The target is an EfeO-type cupredoxin-like domain-containing protein from Nitrospiraceae.

Target sequence: MHILRKCLFRRAWALSMGFFLLGGISSPSAQPIQEVIVTIEGYTFQTTQMPLQLDTETIIYITNNDTVRHDFGSDIFLNTLTHVDSNGVITYGKGVEGVLLEPGQEASIRLMLNHSGRFQFQCSIHKEMKGEILLLTVDAV

Starting minibinder sequence: QDSDLERYRVVYKDDGSSVYLDPKGSVLRISKDAELIFEFKSSENKEIEVTDKNGKKRTIEIEKLN

The two are predicted to dock like this:
Amino acid sequence: MHILRKCLFRRAWALSMGFFLLGGISSPSAQPIQEVIVTIEGYTFQTTQMPLQLDTETIIYITNNDTVRHDFGSDIFLNTLTHVDSNGVITYGKGVEGVLLEPGQEASIRLMLNHSGRFQFQCSIHKEMKGEILLLTVDAV
Amino acid sequence: QDSDLERYRVVYKDDGSSVYLDPKGSVLRISKDAELIFEFKSSENKEIEVTDKNGKKRTIEIEKLN
Repeated sequence: MHILRKCLFRRAWALSMGFFLLGGISSPSAQPIQEVIVTIEGYTFQTTQMPLQLDTETIIYITNNDTVRHDFGSDIFLNTLTHVDSNGVITYGKGVEGVLLEPGQEASIRLMLNHSGRFQFQCSIHKEMKGEILLLTVDAV
Repeated sequence: QDSDLERYRVVYKDDGSSVYLDPKGSVLRISKDAELIFEFKSSENKEIEVTDKNGKKRTIEIEKLN
């Protein structure tokens, strides 16, 4: 085979290298994100039984499958930077107590879990609706 | 393109109890001294409705951010 084919490869490579240099400015986050799914049904909180790791960025996905409104609140949110995404509105800051969910509504909550012990949550409307998920140290998986 | 998302800041410094904040269908329960930024498509809103635990409605000021 003639060497001329390699010259075409080198030219295409140089153009690709130029694009990669420009793209290097917008690096995505490499941090793992811990996901939690919470479903409200029958006046209960239903979650997957998975240990949560401390000091880990966490997204909580919440769905209200009941025919009445509920909320999802926790004392952990109050003093932690909290991002809430619901109905195409993004809200973030400190002082969030909870998120109100109409029937069929979904929301996501992003925060850093750095509270030891248990992630406890409740509905402020139905005060007997409570749930918790254990917070564990990192184990070998 | 959708580059008209705007940021609004609310600071809840009222001496009341927790209130519900509804910046277009994202209803949050917030505490006294909450400081929040919310983002949605361009709006001329200068106030936002809050509802107390008794269902009483009022408005509080919001600040459009640059």

All structures and binding effects here are computed, and would need experiments to confirm them.

After I30L/A34S/L36Q/I37Y, predicted affinity is far lower than for the starting design. In the binder's fourth strand, L36 rests against target T91, G93 and V96; Q36 keeps only G93 and adds a hydrogen bond to the target's K94 backbone. Binder L30 picks up target V96, S34 and Y37 keep their predecessors' contacts, and binder L28 loses target V99. Reduced nonpolar packing may outweigh the new bond.

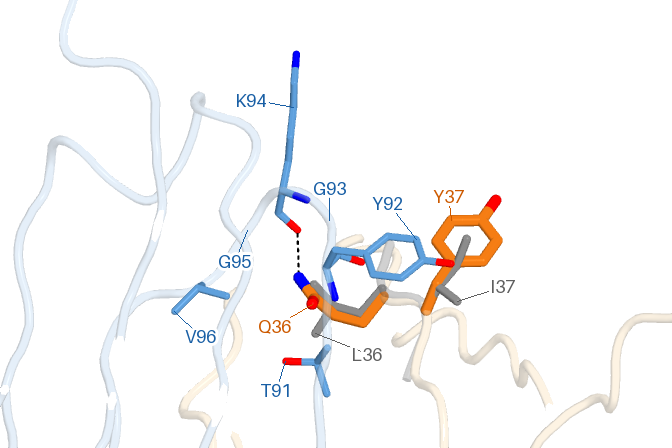
L36Q/I37Y, with old side chains in gray, new ones in orange and target residues T91 to V96 in blue. Only one of the repeated predictions is pictured each time, with dashes for its possible hydrogen bonds; only those that persist from model to model count as bonds in the text.

In the E6H/F38I variant, the modelled interaction is strengthened. Binder position 6, in the first strand, has no stable target contact before or after. I38 only grazes target T91, which F38 lay against, and binder L36 loses target V96. The contacts do not explain the gain, but this variant becomes the current lead.

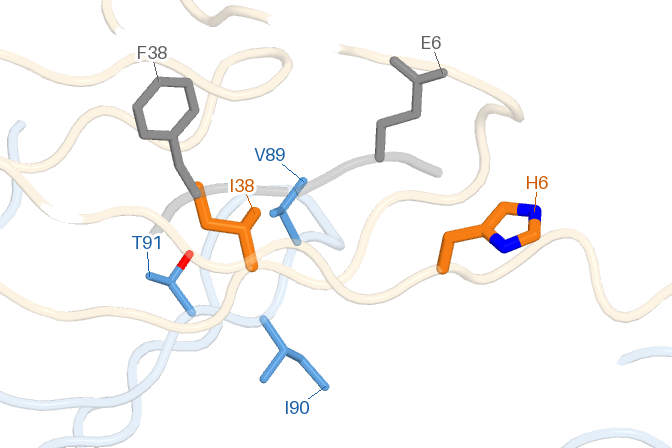
F38I/E6H with target V89, I90 and T91.

The binder bearing Y20F/S31R/A34G/N66E is predicted to engage the target far less tightly than the current lead, and cannot be placed reliably. In the lead, loop residue S31 hydrogen-bonds to the target's G95 backbone, and binder A34 sits against the same glycine. A bulky arginine and a flexible glycine could both disturb this close fit.

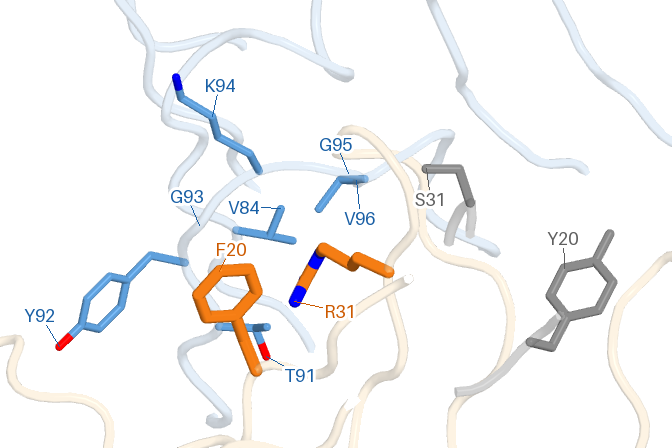
S31R/Y20F overlaid on the lead's pose, with target V84 and T91 to V96.

With D22N/P23L/K24R/V27T in place, predicted binding rises, and all four mutations enter the current lead. Binder R24 keeps the backbone hydrogen bond to target N87 and adds packing against V89, while binder I38 settles onto target T91. L23 and T27 preserve contacts with target V89 and L100, respectively, and position 22 still makes no steady contact. The added packing may account for the gain, though no mutation is isolated.

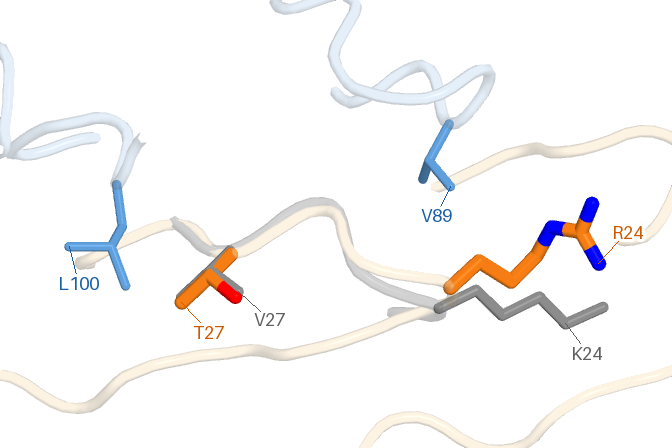
V27T/K24R with target V89 and L100.

When introduced into this binder, S18E/S26P/L28V/E35D severely impairs predicted binding and leaves no dependable pose. Binder S18 hydrogen-bonds to target E97, which a glutamate could repel. In the binder's third strand, proline removes the S26 groups able to donate a hydrogen bond to target S86, and valine shortens the reach of position 28 toward target V84 and T91.

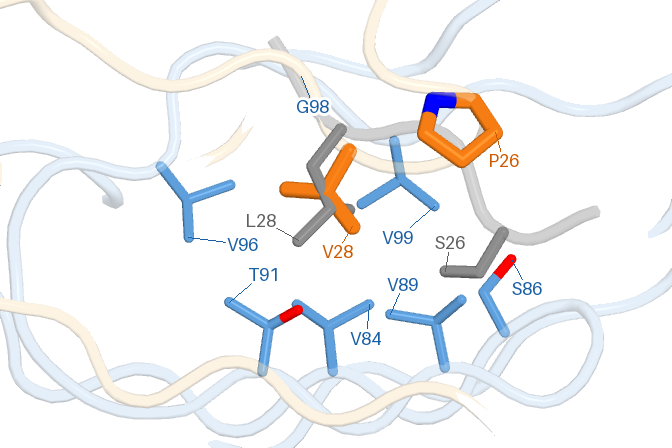
L28V/S26P with target residues including V84, S86, V89 and T91.

Consider L23F/E35D, which worsens computed binding. Binder F23 still meets target V89, and D35 retains the main-chain hydrogen bond to target K94, so the contacts offer no explanation.

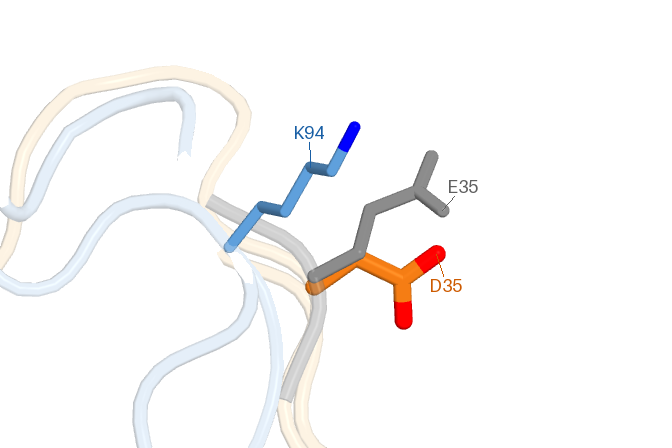
E35D with target K94.

After T27K/N66Q, predicted affinity is lower. K27 keeps both the backbone pairing and the packing with target L100, and position 66 stays out of steady contact. Binder I38 loses target T91, although binder Y20 and R29 gain contacts. A β-branched residue such as threonine or valine may support the third strand better than lysine does.

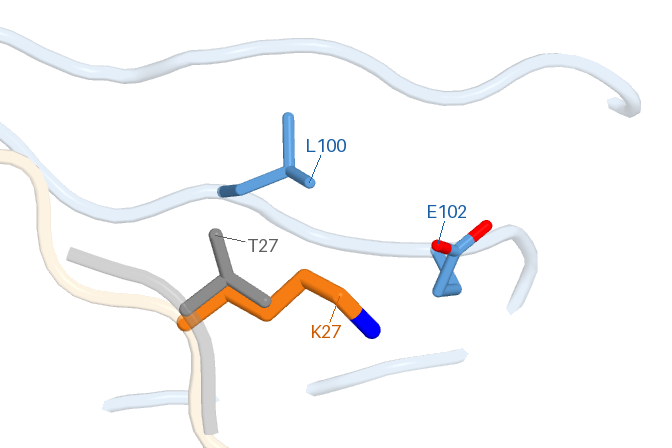
T27K with target L100 and E102.

In the H6E/F40Y variant, the modelled interaction is greatly weakened. Y40 lies against target V89 as F40 does, and position 6 again has no lasting contact, so the cause is unclear. Restoring the negative charge or placing a hydroxyl near a nonpolar patch could be responsible.

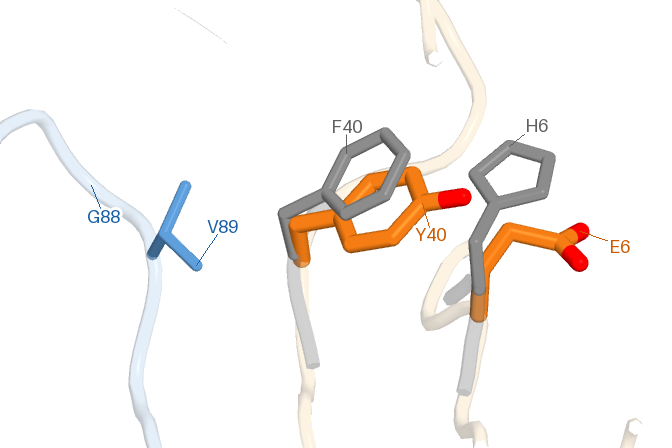
F40Y/H6E with target G88 and V89.

The binder bearing G25T/S31Y is expected to hold the target far less tightly than the current lead, and its placement is uncertain. In the lead, these small loop residues form backbone hydrogen bonds, G25 with target Q105 and S31 with target G95. Threonine restricts the backbone angles open to glycine, and tyrosine may be too large to fit.

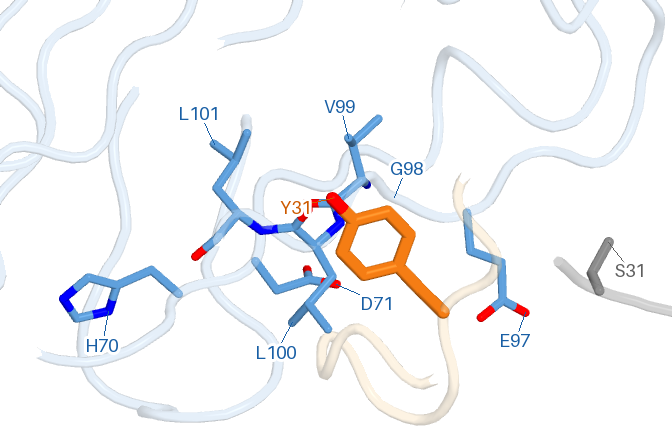
S31Y overlaid on the lead's pose, with target H70, D71 and E97 to L101.

With L28S/F40L in place, predicted binding falls. Binder L28 covers target V84 and T91, which the short, polar S28 only brushes. L40 keeps target V89, but binder L23 and I38 lose their packing. Contacts gained by binder Y20 and R29 apparently do not make up for the thinner hydrophobic patch.

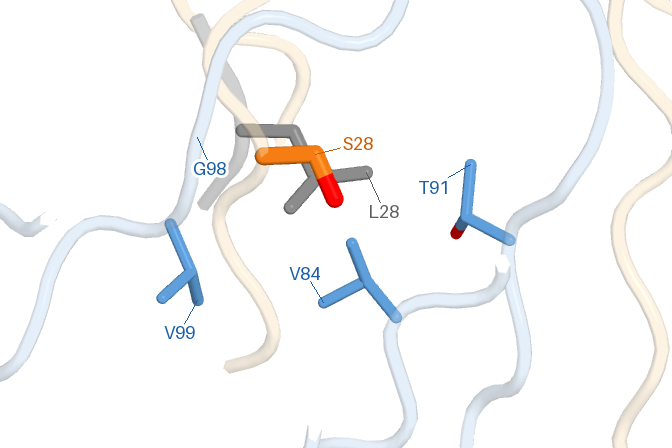
L28S with target V84, T91, G98 and V99.

Introduced into the current lead, L23P/R24K/T27V/S42G impairs modelled binding. This step reverses three accepted mutations, and K24 lacks the packing of R24 against target V89. That supports a role for the arginine, although the other reversions or a glycine in the fourth strand may contribute.

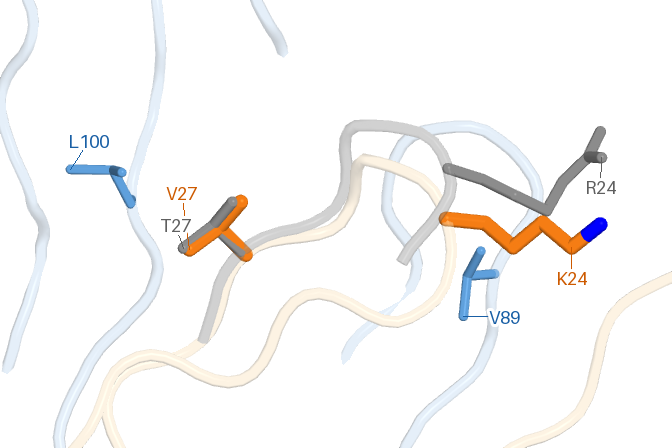
T27V/R24K with target V89 and L100.

Consider L28D/R29F, which sharply worsens predicted binding and yields no trustworthy pose. Binder R29 forms salt bridges with target D71 and E97 and a hydrogen bond with target S124. Phenylalanine's side chain can supply none of these, while D28 brings a charge to a site that leucine filled. Either mismatch could be costly.

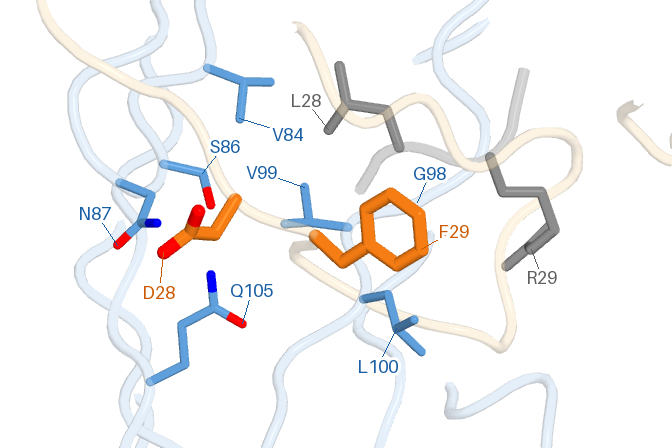
R29F/L28D overlaid on the lead's pose, with target residues including V84 and G98 to L100.

After R7G/E35A, computed affinity is much lower. A35 keeps the backbone bond to target K94, G7 loses a marginal contact with target Y92, and binder R24 comes off target V89. These changes seem small for such a loss; glycine may also destabilize the binder's first strand.

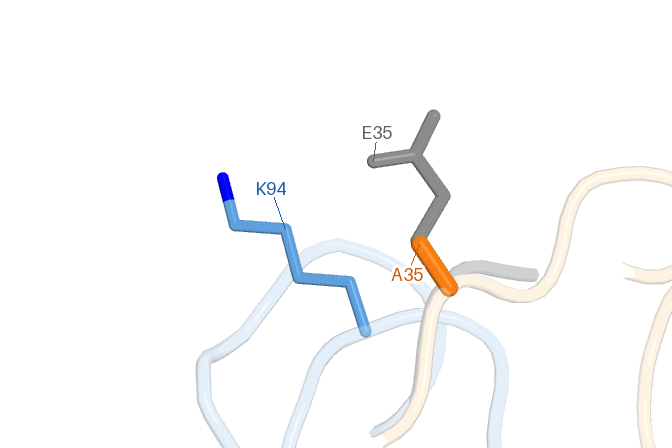
E35A with target K94.

In the L23F/L28H/E35D/I37M variant, the predicted interaction is markedly weakened. H28 retains packing with target V84 and T91 and adds a hydrogen bond to T91. M37 keeps its backbone pairing with target Y92 but no longer packs against it. L23F/E35D alone costs less, which points to L28H, I37M or both for the further drop.

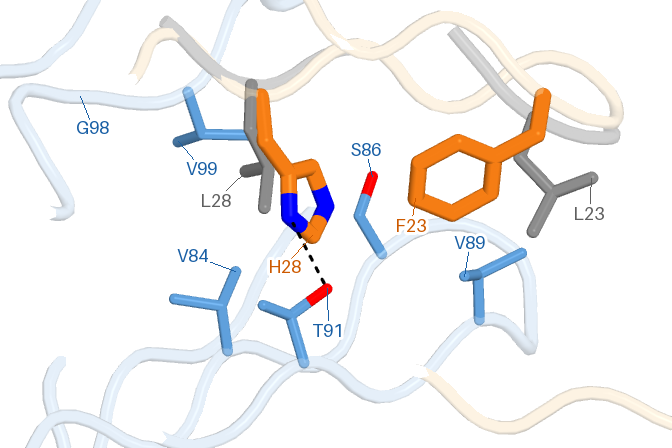
L28H/L23F with target residues including V84, V89 and T91.

The binder bearing I38V/S42P is predicted to engage far less tightly than the current lead, with no well-defined pose. Valine trims the side chain that meets target T91. Binder S42 has no steady target contact, but proline there may distort the fourth strand, which pairs with the target's backbone.

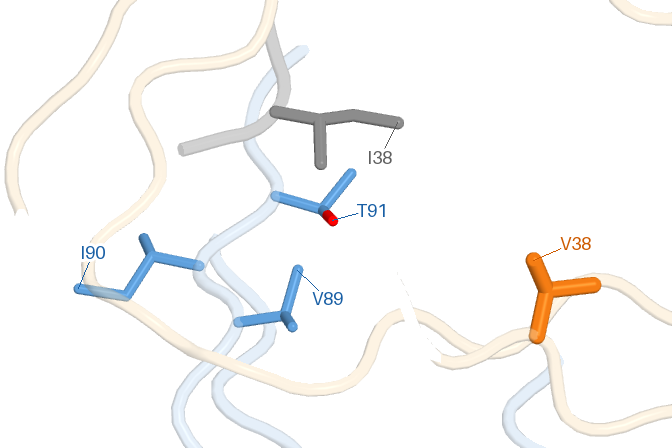
I38V overlaid on the lead's pose, with target V89, I90 and T91.

With I38Y/E39D in place, modelled binding falls steeply and the binder docks differently. Position 38 loses target T91, and position 39 loses its backbone bond to target I90. The bulkier, more polar tyrosine and the poor strand-former aspartate may together upset the pairing.

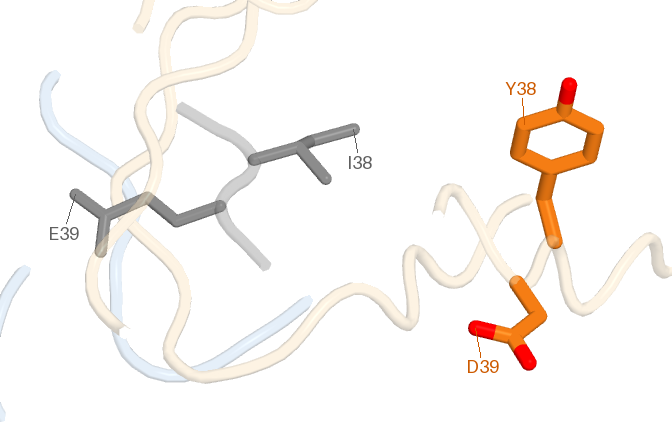
E39D/I38Y, with the old binder overlaid on the new pose and no target residue near enough to draw.

When introduced into the current lead, G25N/S31I strongly impairs predicted binding, and no reliable complex emerges. This step again enlarges the loop residues that bond to target Q105 and G95. A similar result with different side chains suggests that at least one site needs to stay small.

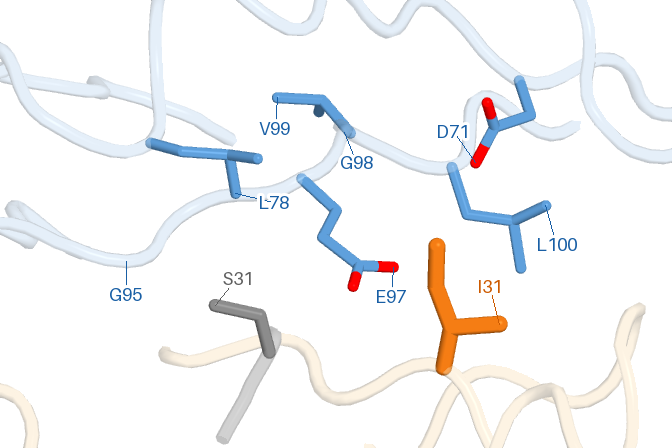
S31I overlaid on the lead's pose, with target residues including D71, G95 and E97.

Consider G25K/S26R/L28D/E35N, which greatly worsens computed binding and leaves the pose unresolved. Long, charged side chains replace binder G25 and S26 beside target Q105, S86 and V89, and aspartate replaces the leucine facing target V84 and T91. Crowding and charge burial are both plausible causes.

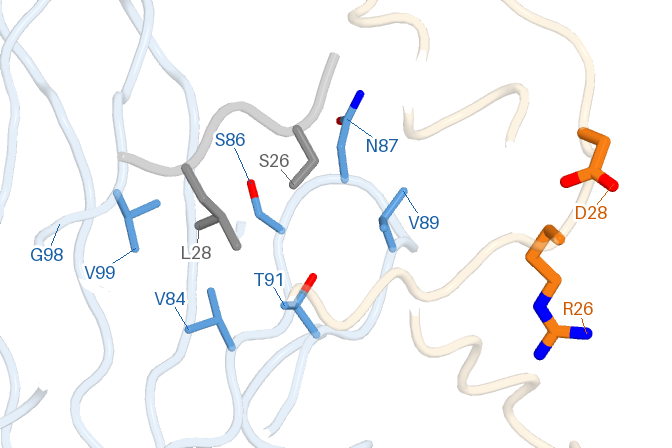
L28D/S26R overlaid on the lead's pose, with target residues including V84, S86, V89 and T91.

After R29K/F40R, predicted affinity is lower. K29 keeps its backbone bonds and the hydrogen bond to target S124 but loses the salt bridges to target D71 and E97, suggesting that charge alone cannot replace arginine's broad guanidinium group. R40 gives up target V89, and binder R24 and I38 also lose contacts, so either mutation may be responsible.

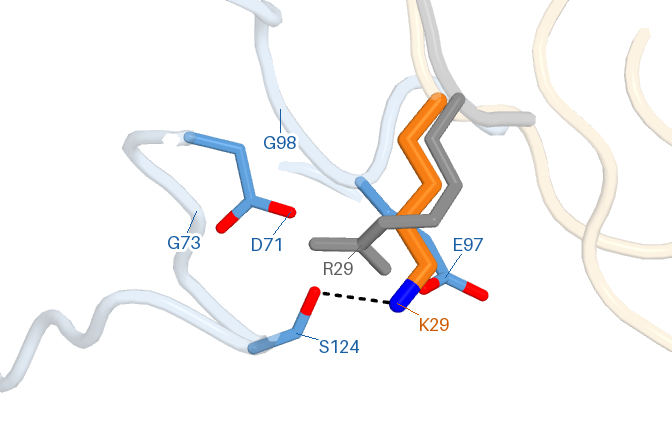
R29K with target D71, G73, E97, G98 and S124.

The best design overall carries E6H/D22N/P23L/K24R/V27T/F38I and is predicted to bind far better than the starting minibinder.

Final sequence: QDSDLHRYRVVYKDDGSSVYLNLRGSTLRISKDAELIIEFKSSENKEIEVTDKNGKKRTIEIEKLN

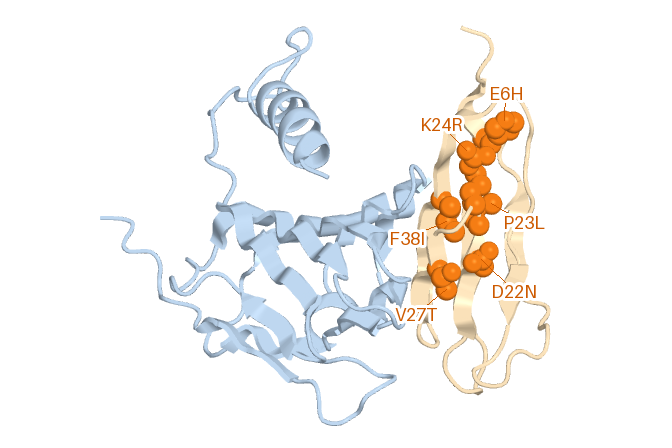
The final complex, with the target in pale blue, the binder in pale orange and side chains that differ from the start as orange spheres.

The predictions favor a binder that pairs two strands with the target's backbone: positions 27 and 29 with target L100, G98 and E97, and positions 35, 37 and 39 with target K94, Y92 and I90. Side-chain preferences are inferences, because every step changes several residues. The models favor nonpolar binder residues L28, L36, I37 and I38 over target V84, T91 and Y92, with binder L23, F40 and the long R24 around target V89. They prefer arginine at binder position 29 for target D71 and E97, and small residues at binder positions 25, 26 and 31. Binder H6 and E35 also appear worth keeping, for reasons the contacts do not reveal. The predictions argue against polar or charged replacements for the nonpolar contact residues, bulk at the small positions, and new prolines or glycines within the pairing strands.